# Tuning a nanobody against a DUF424 family protein

The target was a DUF424 family protein from *Ignisphaera aggregans*, and the binder was a nanobody of 123 residues.

Target sequence: MDKYFLKIHRGEGKVVVAICDEEILGKVFRDGPIVLDISTKFYGGERVSLEKVLEAIKMADIVVASGKRIVEELSKRGLASVEFALRVGDQLHIQIIREVYEY

Starting nanobody: QVQLVESGGGLVQAGGSLRLSCAASGRTSIPYIMAWFRQAPGKEREFVAAVNIQGNTRYADSVKGRFTISRDNAKNTVFLQMNSLKPEDTAVYYCAAQGLGPGNVSEFFRLYWGQGTQVTVSS

The predicted pose of the binder on its target:
Amino acid sequence: MDKYFLKIHRGEGKVVVAICDEEILGKVFRDGPIVLDISTKFYGGERVSLEKVLEAIKMADIVVASGKRIVEELSKRGLASVEFALRVGDQLHIQIIREVYEY
Amino acid sequence: QVQLVESGGGLVQAGGSLRLSCAASGRTSIPYIMAWFRQAPGKEREFVAAVNIQGNTRYADSVKGRFTISRDNAKNTVFLQMNSLKPEDTAVYYCAAQGLGPGNVSEFFRLYWGQGTQVTVSS
Repeated sequence: MDKYFLKIHRGEGKVVVAICDEEILGKVFRDGPIVLDISTKFYGGERVSLEKVLEAIKMADIVVASGKRIVEELSKRGLASVEFALRVGDQLHIQIIREVYEY
Repeated sequence: QVQLVESGGGLVQAGGSLRLSCAASGRTSIPYIMAWFRQAPGKEREFVAAVNIQGNTRYADSVKGRFTISRDNAKNTVFLQMNSLKPEDTAVYYCAAQGLGPGNVSEFFRLYWGQGTQVTVSS
């Protein structure tokens, strides 16, 4: 569907936004030694539209995004690079940290 | 807990080459991302290059085609091969590492910095 899970983590003056495609919450993907665990503890927040995801990203210091759909949507908008994303099975994963990626 | 140690800096003539190295120690996990930044006197620190654990790379426009980032995951070491150096490449080069944790990449978001190594390119 067109929905995502969104969870906002706050601590030590940082805002971390965790996002995953709705259909992959709670799943584990493996590719050799790399494990992408879509843990409910980290990602299992509110079920939201893409519009809400994009609003939350504007307020984030760090974005952690997992799933083919969300990573492709961020890439279309110039907010992420599919070419730099980790590929684990048929899923994509990217982290956006303002000190590393935004200047 | 995690230490990043840069090496390979120095003085080089314009047009020359240098190879920087940075080793991560103190943890056994392979960093999700390793990167290089630089800071020239009186300027803000700027991104140079990054490589993820799968070998995918990203470069600042100012260094594309001249610099190559690579990593050795077995040694937790990142390299920056700098060719065709220009005086404007003069800066302190900093190594950075992200996601120093056990194999779950989705929870890696802590960034660590080295102390830097000086690169000076004379004209």

The starting design gathered its first two binding loops, CDR1 and CDR2, around the target's F84, on a helix, and L86, on a strand. CDR3 reached across the target's Q95 and I97 to F42 and Y43, while the nanobody's framework residue F37 rested against the target's E99 and V100. Numbering runs sequentially along each chain, without an antibody scheme.

Nothing was measured in a lab: all structures and effects on binding are a model's predictions. A script chose the mutations, and each design was built on and compared with the best so far, called the baseline.

## Design 1: positions 52 and 101

The mutations were N to L at position 52 and G to P at position 101. In CDR2, N52 had hydrogen-bonded to the target's F84 backbone and touched F84 and L86. In CDR3, G101 had no steady contact.

The modelled interface deteriorated sharply, and the pair was dropped. The nanobody could no longer be placed reliably. Leucine's side chain cannot hydrogen-bond and proline restricts a loop, so either could have been responsible.

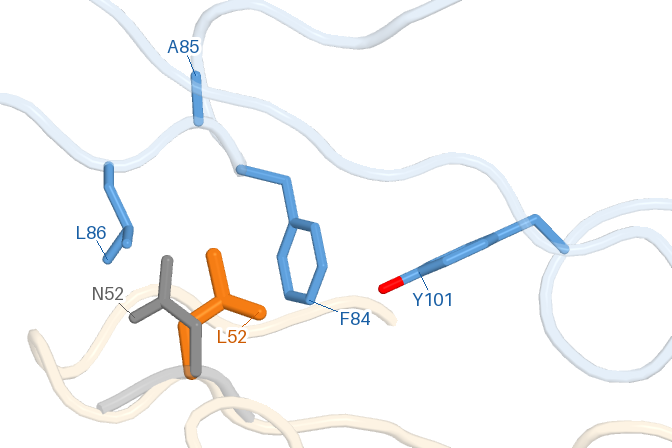
N52L, laid onto the earlier pose near target F84, A85, L86 and Y101, with the old side chain gray, the new one orange and target residues blue. In every panel, a dashed line is a polar contact in that particular model; some don't hold up in repeat predictions, and the text doesn't count them.

## Design 2: position 58

This design changed R to L at position 58 in CDR2, where arginine had lain against the target's F84 and Y101.

The modelled interface improved, making this the baseline. L58 kept F84 but gave up Y101, and the nanobody's N52 lost touch with L86. A compact, uncharged hydrocarbon probably suited the F84 ring better than a long, charged chain.

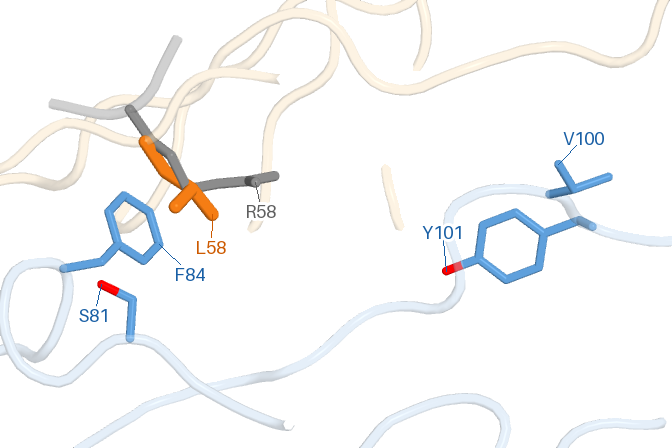
R58L with target S81, F84, V100 and Y101.

## Design 3: positions 54 and 111

Next came Q to D at position 54 and L to S at position 111. Q54, in CDR2, had touched the target's I34 and L86 and hydrogen-bonded to the R87 backbone. L111, in CDR3, had met the target's I97.

A steep deterioration of the modelled interface ruled this design out. No dependable pose emerged. Aspartate may have been too short for the hydrogen bond and too charged for its greasy neighbours, though serine also removed nonpolar surface.

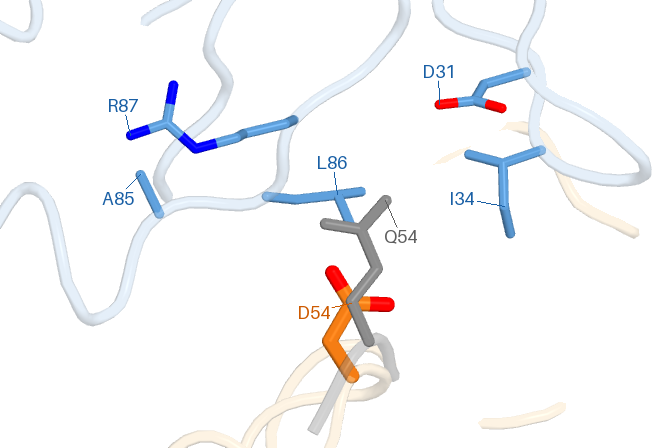
Q54D with target D31, I34, A85, L86 and R87.

## Design 4: positions 32 and 56

The mutations were Y to T at position 32, in CDR1, and N to V at position 56, in CDR2. In this baseline, Y32 had spanned the target's L86, H93 and Q95, and N56 had touched F84.

The modelled interface deteriorated, so the baseline stood. V56 still met F84, but T32 reached only L86. Losing the ring's reach was the likelier cause, though valine may have contributed.

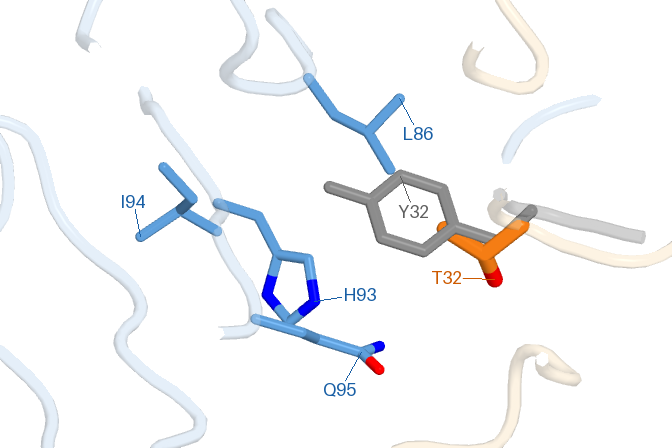
Y32T with target L86, H93, I94 and Q95.

## Design 5: positions 33 and 101

Here I to M at position 33 accompanied G to P at position 101. I33, in CDR1, had touched only the target's F84, and G101 had no lasting partner.

Together they improved the modelled interface and became the baseline. M33 extended from F84 to I97 and V100, while P101 met the target's F42 and H93. The nanobody's Y32 gained a hydrogen bond to the Q95 backbone, its F47 reached V100, and N52 regained L86.

Flexible methionine plausibly filled a hydrophobic gap while proline steadied CDR3, but the credit could not be divided. With proline accepted here, N52L became the main suspect in design 1.

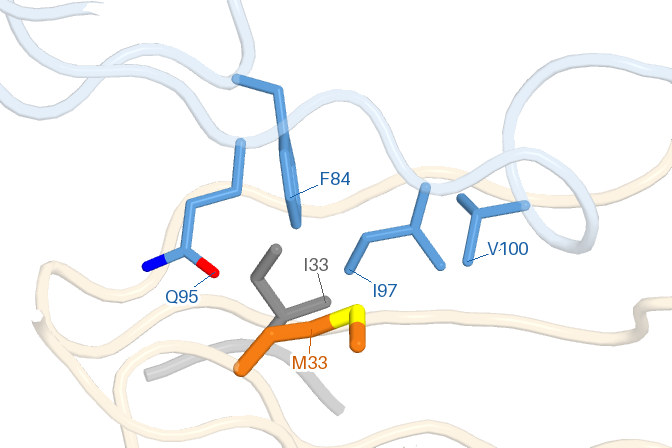
I33M with target F84, Q95, I97 and V100.

## Design 6: positions 32 and 52

This design combined Y to D at position 32 with N to S at position 52. Y32 had covered the target's L86, H93 and Q95, and N52 had touched F84 and L86. Each had hydrogen-bonded to the target's backbone.

The modelled interface deteriorated badly, and neither mutation was kept. The model found no convincing placement, perhaps because both shorter side chains fell short of their backbone partners. Aspartate also brought a charge near L86.

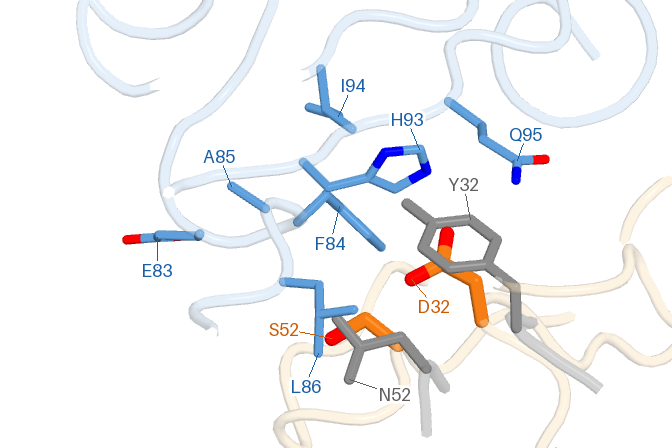
Y32D and N52S with target E83 to L86 and H93 to Q95.

## Design 7: positions 32 and 56

The changes were Y to F at position 32 and N to L at position 56. Y32 had lain over the target's L86, H93 and Q95, bonding to the Q95 backbone, while N56 had rested against F84.

The result was a deterioration in the modelled interface, and the baseline held. F32 kept those neighbours and added F84 but lost the hydrogen bond. L56 touched E83 and F84. Tyrosine's hydroxyl may have mattered more than extra contact, or position 56 may have preferred a polar residue, which would also fit design 4.

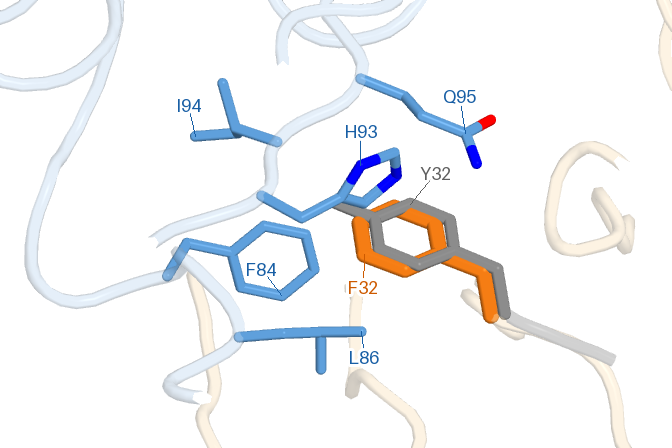
Y32F with target F84, L86, H93, I94 and Q95.

## Design 8: positions 105 and 111

CDR3 received V to S at position 105 and L to G at position 111. V105, which contacted the target in the starting design, had no steady partner in this baseline. L111 had touched the target's I97.

The modelled interface was essentially unchanged, so the baseline stayed. Neither new residue held a contact. Elsewhere, the nanobody's R45 formed a salt bridge with the target's E99, and its S106 and R110 engaged the target's E12. These gains may have offset the loss, or L111 may have mattered little, which would point to Q54D in design 3.

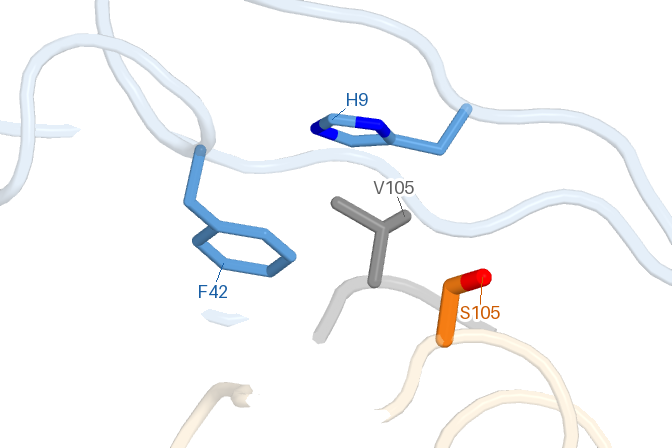
V105S with target H9 and F42.

## Design 9: positions 51 and 52

In CDR2, V to D at position 51 was paired with N to V at position 52. V51 had only grazed the target's F84, whereas N52 had bonded to its backbone and touched both F84 and L86.

The modelled interface deteriorated severely, and the design was set aside. No reliable pose was found. Valine could not supply asparagine's hydrogen bond, and aspartate may have disturbed a position that usually faces a nanobody's core.

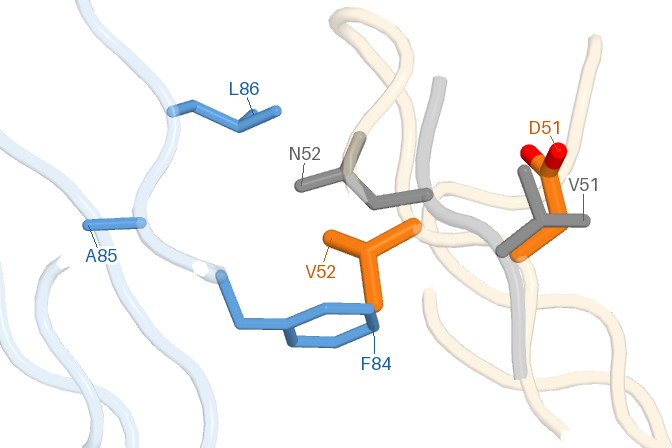
N52V and V51D, laid onto the earlier pose, with target F84, A85 and L86.

## Design 10: positions 99 and 100

The CDR3 mutations were G to E at position 99 and L to F at position 100. The backbone of G99 had hydrogen-bonded to the target's Q95, and L100 had merely brushed L86, H93 and Q95.

An improvement in the modelled interface made this the baseline. The nanobody's E99 kept the backbone bond, and F100 settled against L86. Its Y32 also gained the target's I94, Q98 drew against Q95, and the G103 backbone bonded to S39. The larger ring may have filled space beside L86 while replacing glycine stiffened the loop, but neither mutation was tested alone.

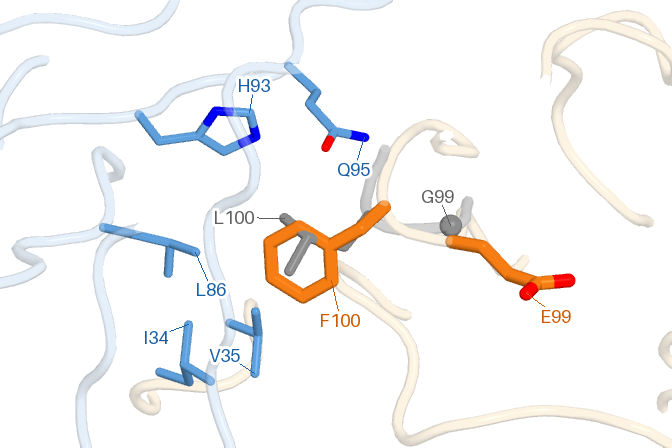
L100F and G99E with target I34, V35, L86, H93 and Q95.

## Design 11: position 103

The sole mutation was G to N at position 103 in CDR3, whose backbone had hydrogen-bonded to the target's S39.

The modelled interface deteriorated, and glycine stayed. N103 made no steady contact, and the nanobody's F108 lost the target's H9, R10 and G11. Glycine can adopt backbone shapes that other residues resist, so the swap probably reshaped the loop.

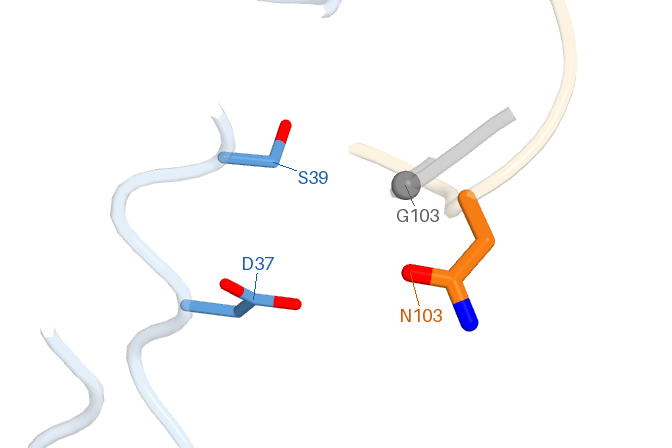
G103N with target D37 and S39.

## Design 12: positions 101 and 108

This design introduced P to W at position 101 and F to I at position 108, both in CDR3. P101 had touched the target's F42 and V64. F108 had spread across H9 to E12, K14 and V16.

With this pair the modelled interface deteriorated, leaving the baseline in place. W101 kept F42 and made a backbone hydrogen bond to Q95, while I108 met only V16 and F42. The nanobody's F100 and F109 gained contacts, but Y32 lost H93, M33 lost I97, and Q98 lost its bond to Q95. A bulkier residue at one site and a smaller one at the other apparently rearranged CDR3 at its neighbours' expense.

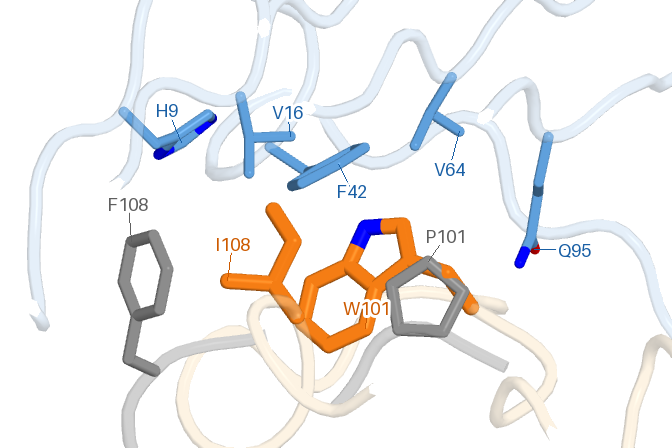
F108I and P101W, with the old binder laid onto the new pose, beside target H9, V16, F42, V64 and Q95.

## Design 13: positions 105 and 108

The mutations were V to D at position 105 and F to Y at position 108. V105 had by now settled against the target's K41 and F42, and F108 had occupied the patch from H9 to V16.

The modelled interface deteriorated, and both were discarded. Neither new residue held a contact. The nanobody's N56 gained a bond to the A85 backbone, but Y32, M33 and Q98 each lost contact with part of the target. Serine at 105 had been tolerated on an earlier baseline, so the trouble may have been aspartate's charge near F42 or tyrosine's hydroxyl in a snug site.

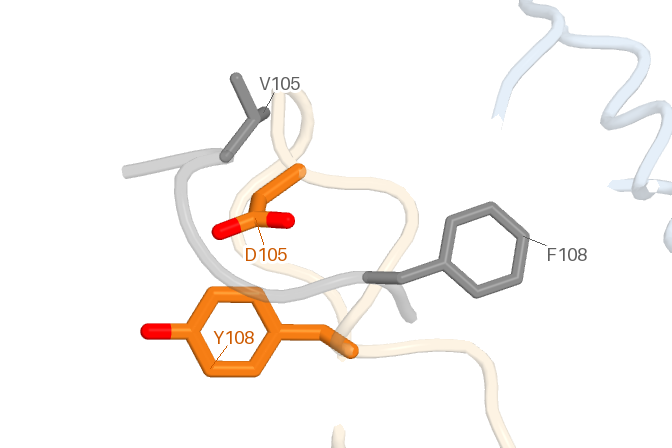
F108Y and V105D, with the old binder laid onto the new pose and no target residue close enough to draw.

## Design 14: positions 58 and 100

Here the changes were L to S at position 58 and F to S at position 100. L58 had rested against the target's F84, and F100 against L86.

The modelled interface deteriorated heavily, so both were reverted. The pose shifted, with S58 still touching F84 but S100 disengaged. Despite some new contacts elsewhere, the nanobody's Y32 lost H93 and I94. Small polar side chains probably covered this hydrophobic patch poorly.

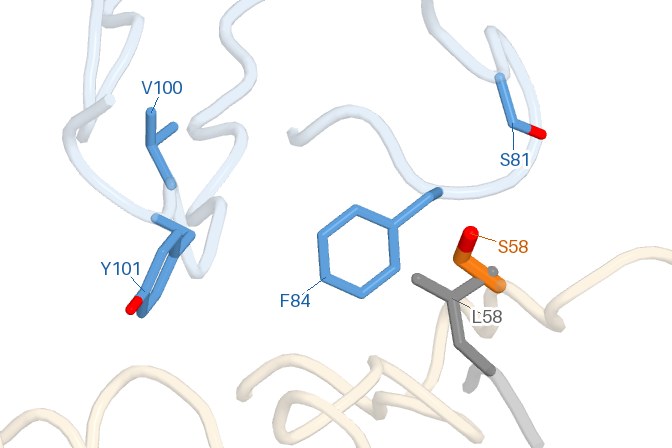
L58S with target S81, F84, V100 and Y101.

## Design 15: position 32

This design changed only Y to I at position 32. Tyrosine had touched the target's L86, H93, I94 and Q95 and bonded to the Q95 backbone.

That was enough for the modelled interface to deteriorate sharply, and tyrosine was retained. I32 reached only L86, and the pose moved. The nanobody's M33 lost F84 and I97, and I53 lost L86. Hydrophobicity alone seemed unable to replace tyrosine's reach and hydrogen bond.

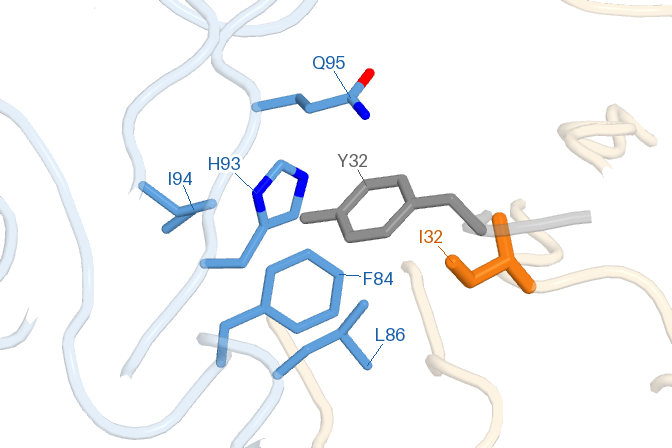
Y32I with target F84, L86, H93, I94 and Q95.

## Design 16: positions 32 and 111

The mutations were Y to N at position 32 and L to F at position 111. Y32 had linked the target's L86 to the H93 to Q95 stretch, and L111 had touched I97.

The modelled interface deteriorated greatly, and the baseline remained. F111 kept I97, but N32 only skimmed L86 and Q95. The nanobody's N56 gained a bond to the A85 backbone, while its Q98 and E99 lost contacts around Q95. Given design 15, losing tyrosine was the likelier cause.

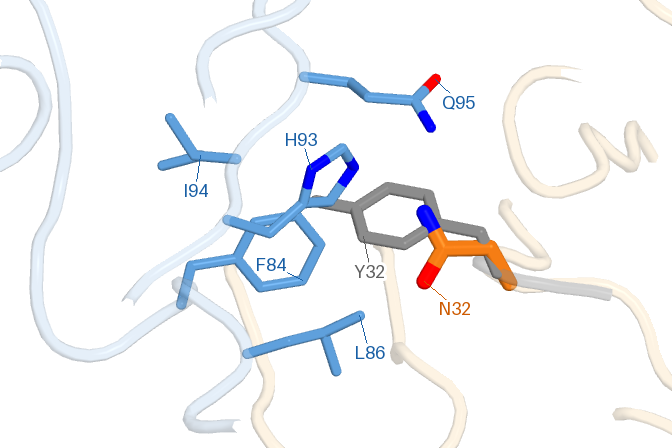
Y32N with target F84, L86, H93, I94 and Q95.

## The best design

Design 10 was the overall best, carrying I33M, R58L, G99E, L100F and G101P. Its modelled interface was confidently placed and greatly improved over the start.

Final nanobody: QVQLVESGGGLVQAGGSLRLSCAASGRTSIPYMMAWFRQAPGKEREFVAAVNIQGNTLYADSVKGRFTISRDNAKNTVFLQMNSLKPEDTAVYYCAAQEFPPGNVSEFFRLYWGQGTQVTVSS

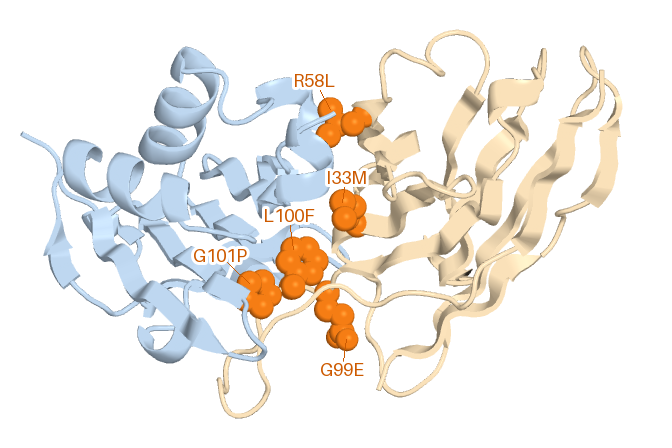
The final complex, with the target pale blue, the binder pale orange and side chains that differ from the start as orange spheres.

## What this target wants

The predictions favor nonpolar cover over the target's F84, L86 and I97, supplied by the binder's M33, L58 and F100, together with hydrogen bonds to the target's backbone. Tyrosine at binder position 32 offered both, and its importance was shown by a single mutation. The amides of N52 and Q54 also appeared worth keeping, although they were only changed alongside other residues.

In CDR3, the predictions favor glycine at 103, proline at 101 against the target's F42, and phenylalanine at 108 against the H9 to V16 patch, with the last two resting on paired mutations. The binder's F109 also covered F42, I62 and V64 but was never varied. Positions 105 and 111 looked more forgiving, at least on an earlier baseline.

The predictions argue against shortening the side chains that reach the target's backbone, trading their hydrogen bonds for extra hydrophobic contact, or placing serine or aspartate against the patch around F84 and L86.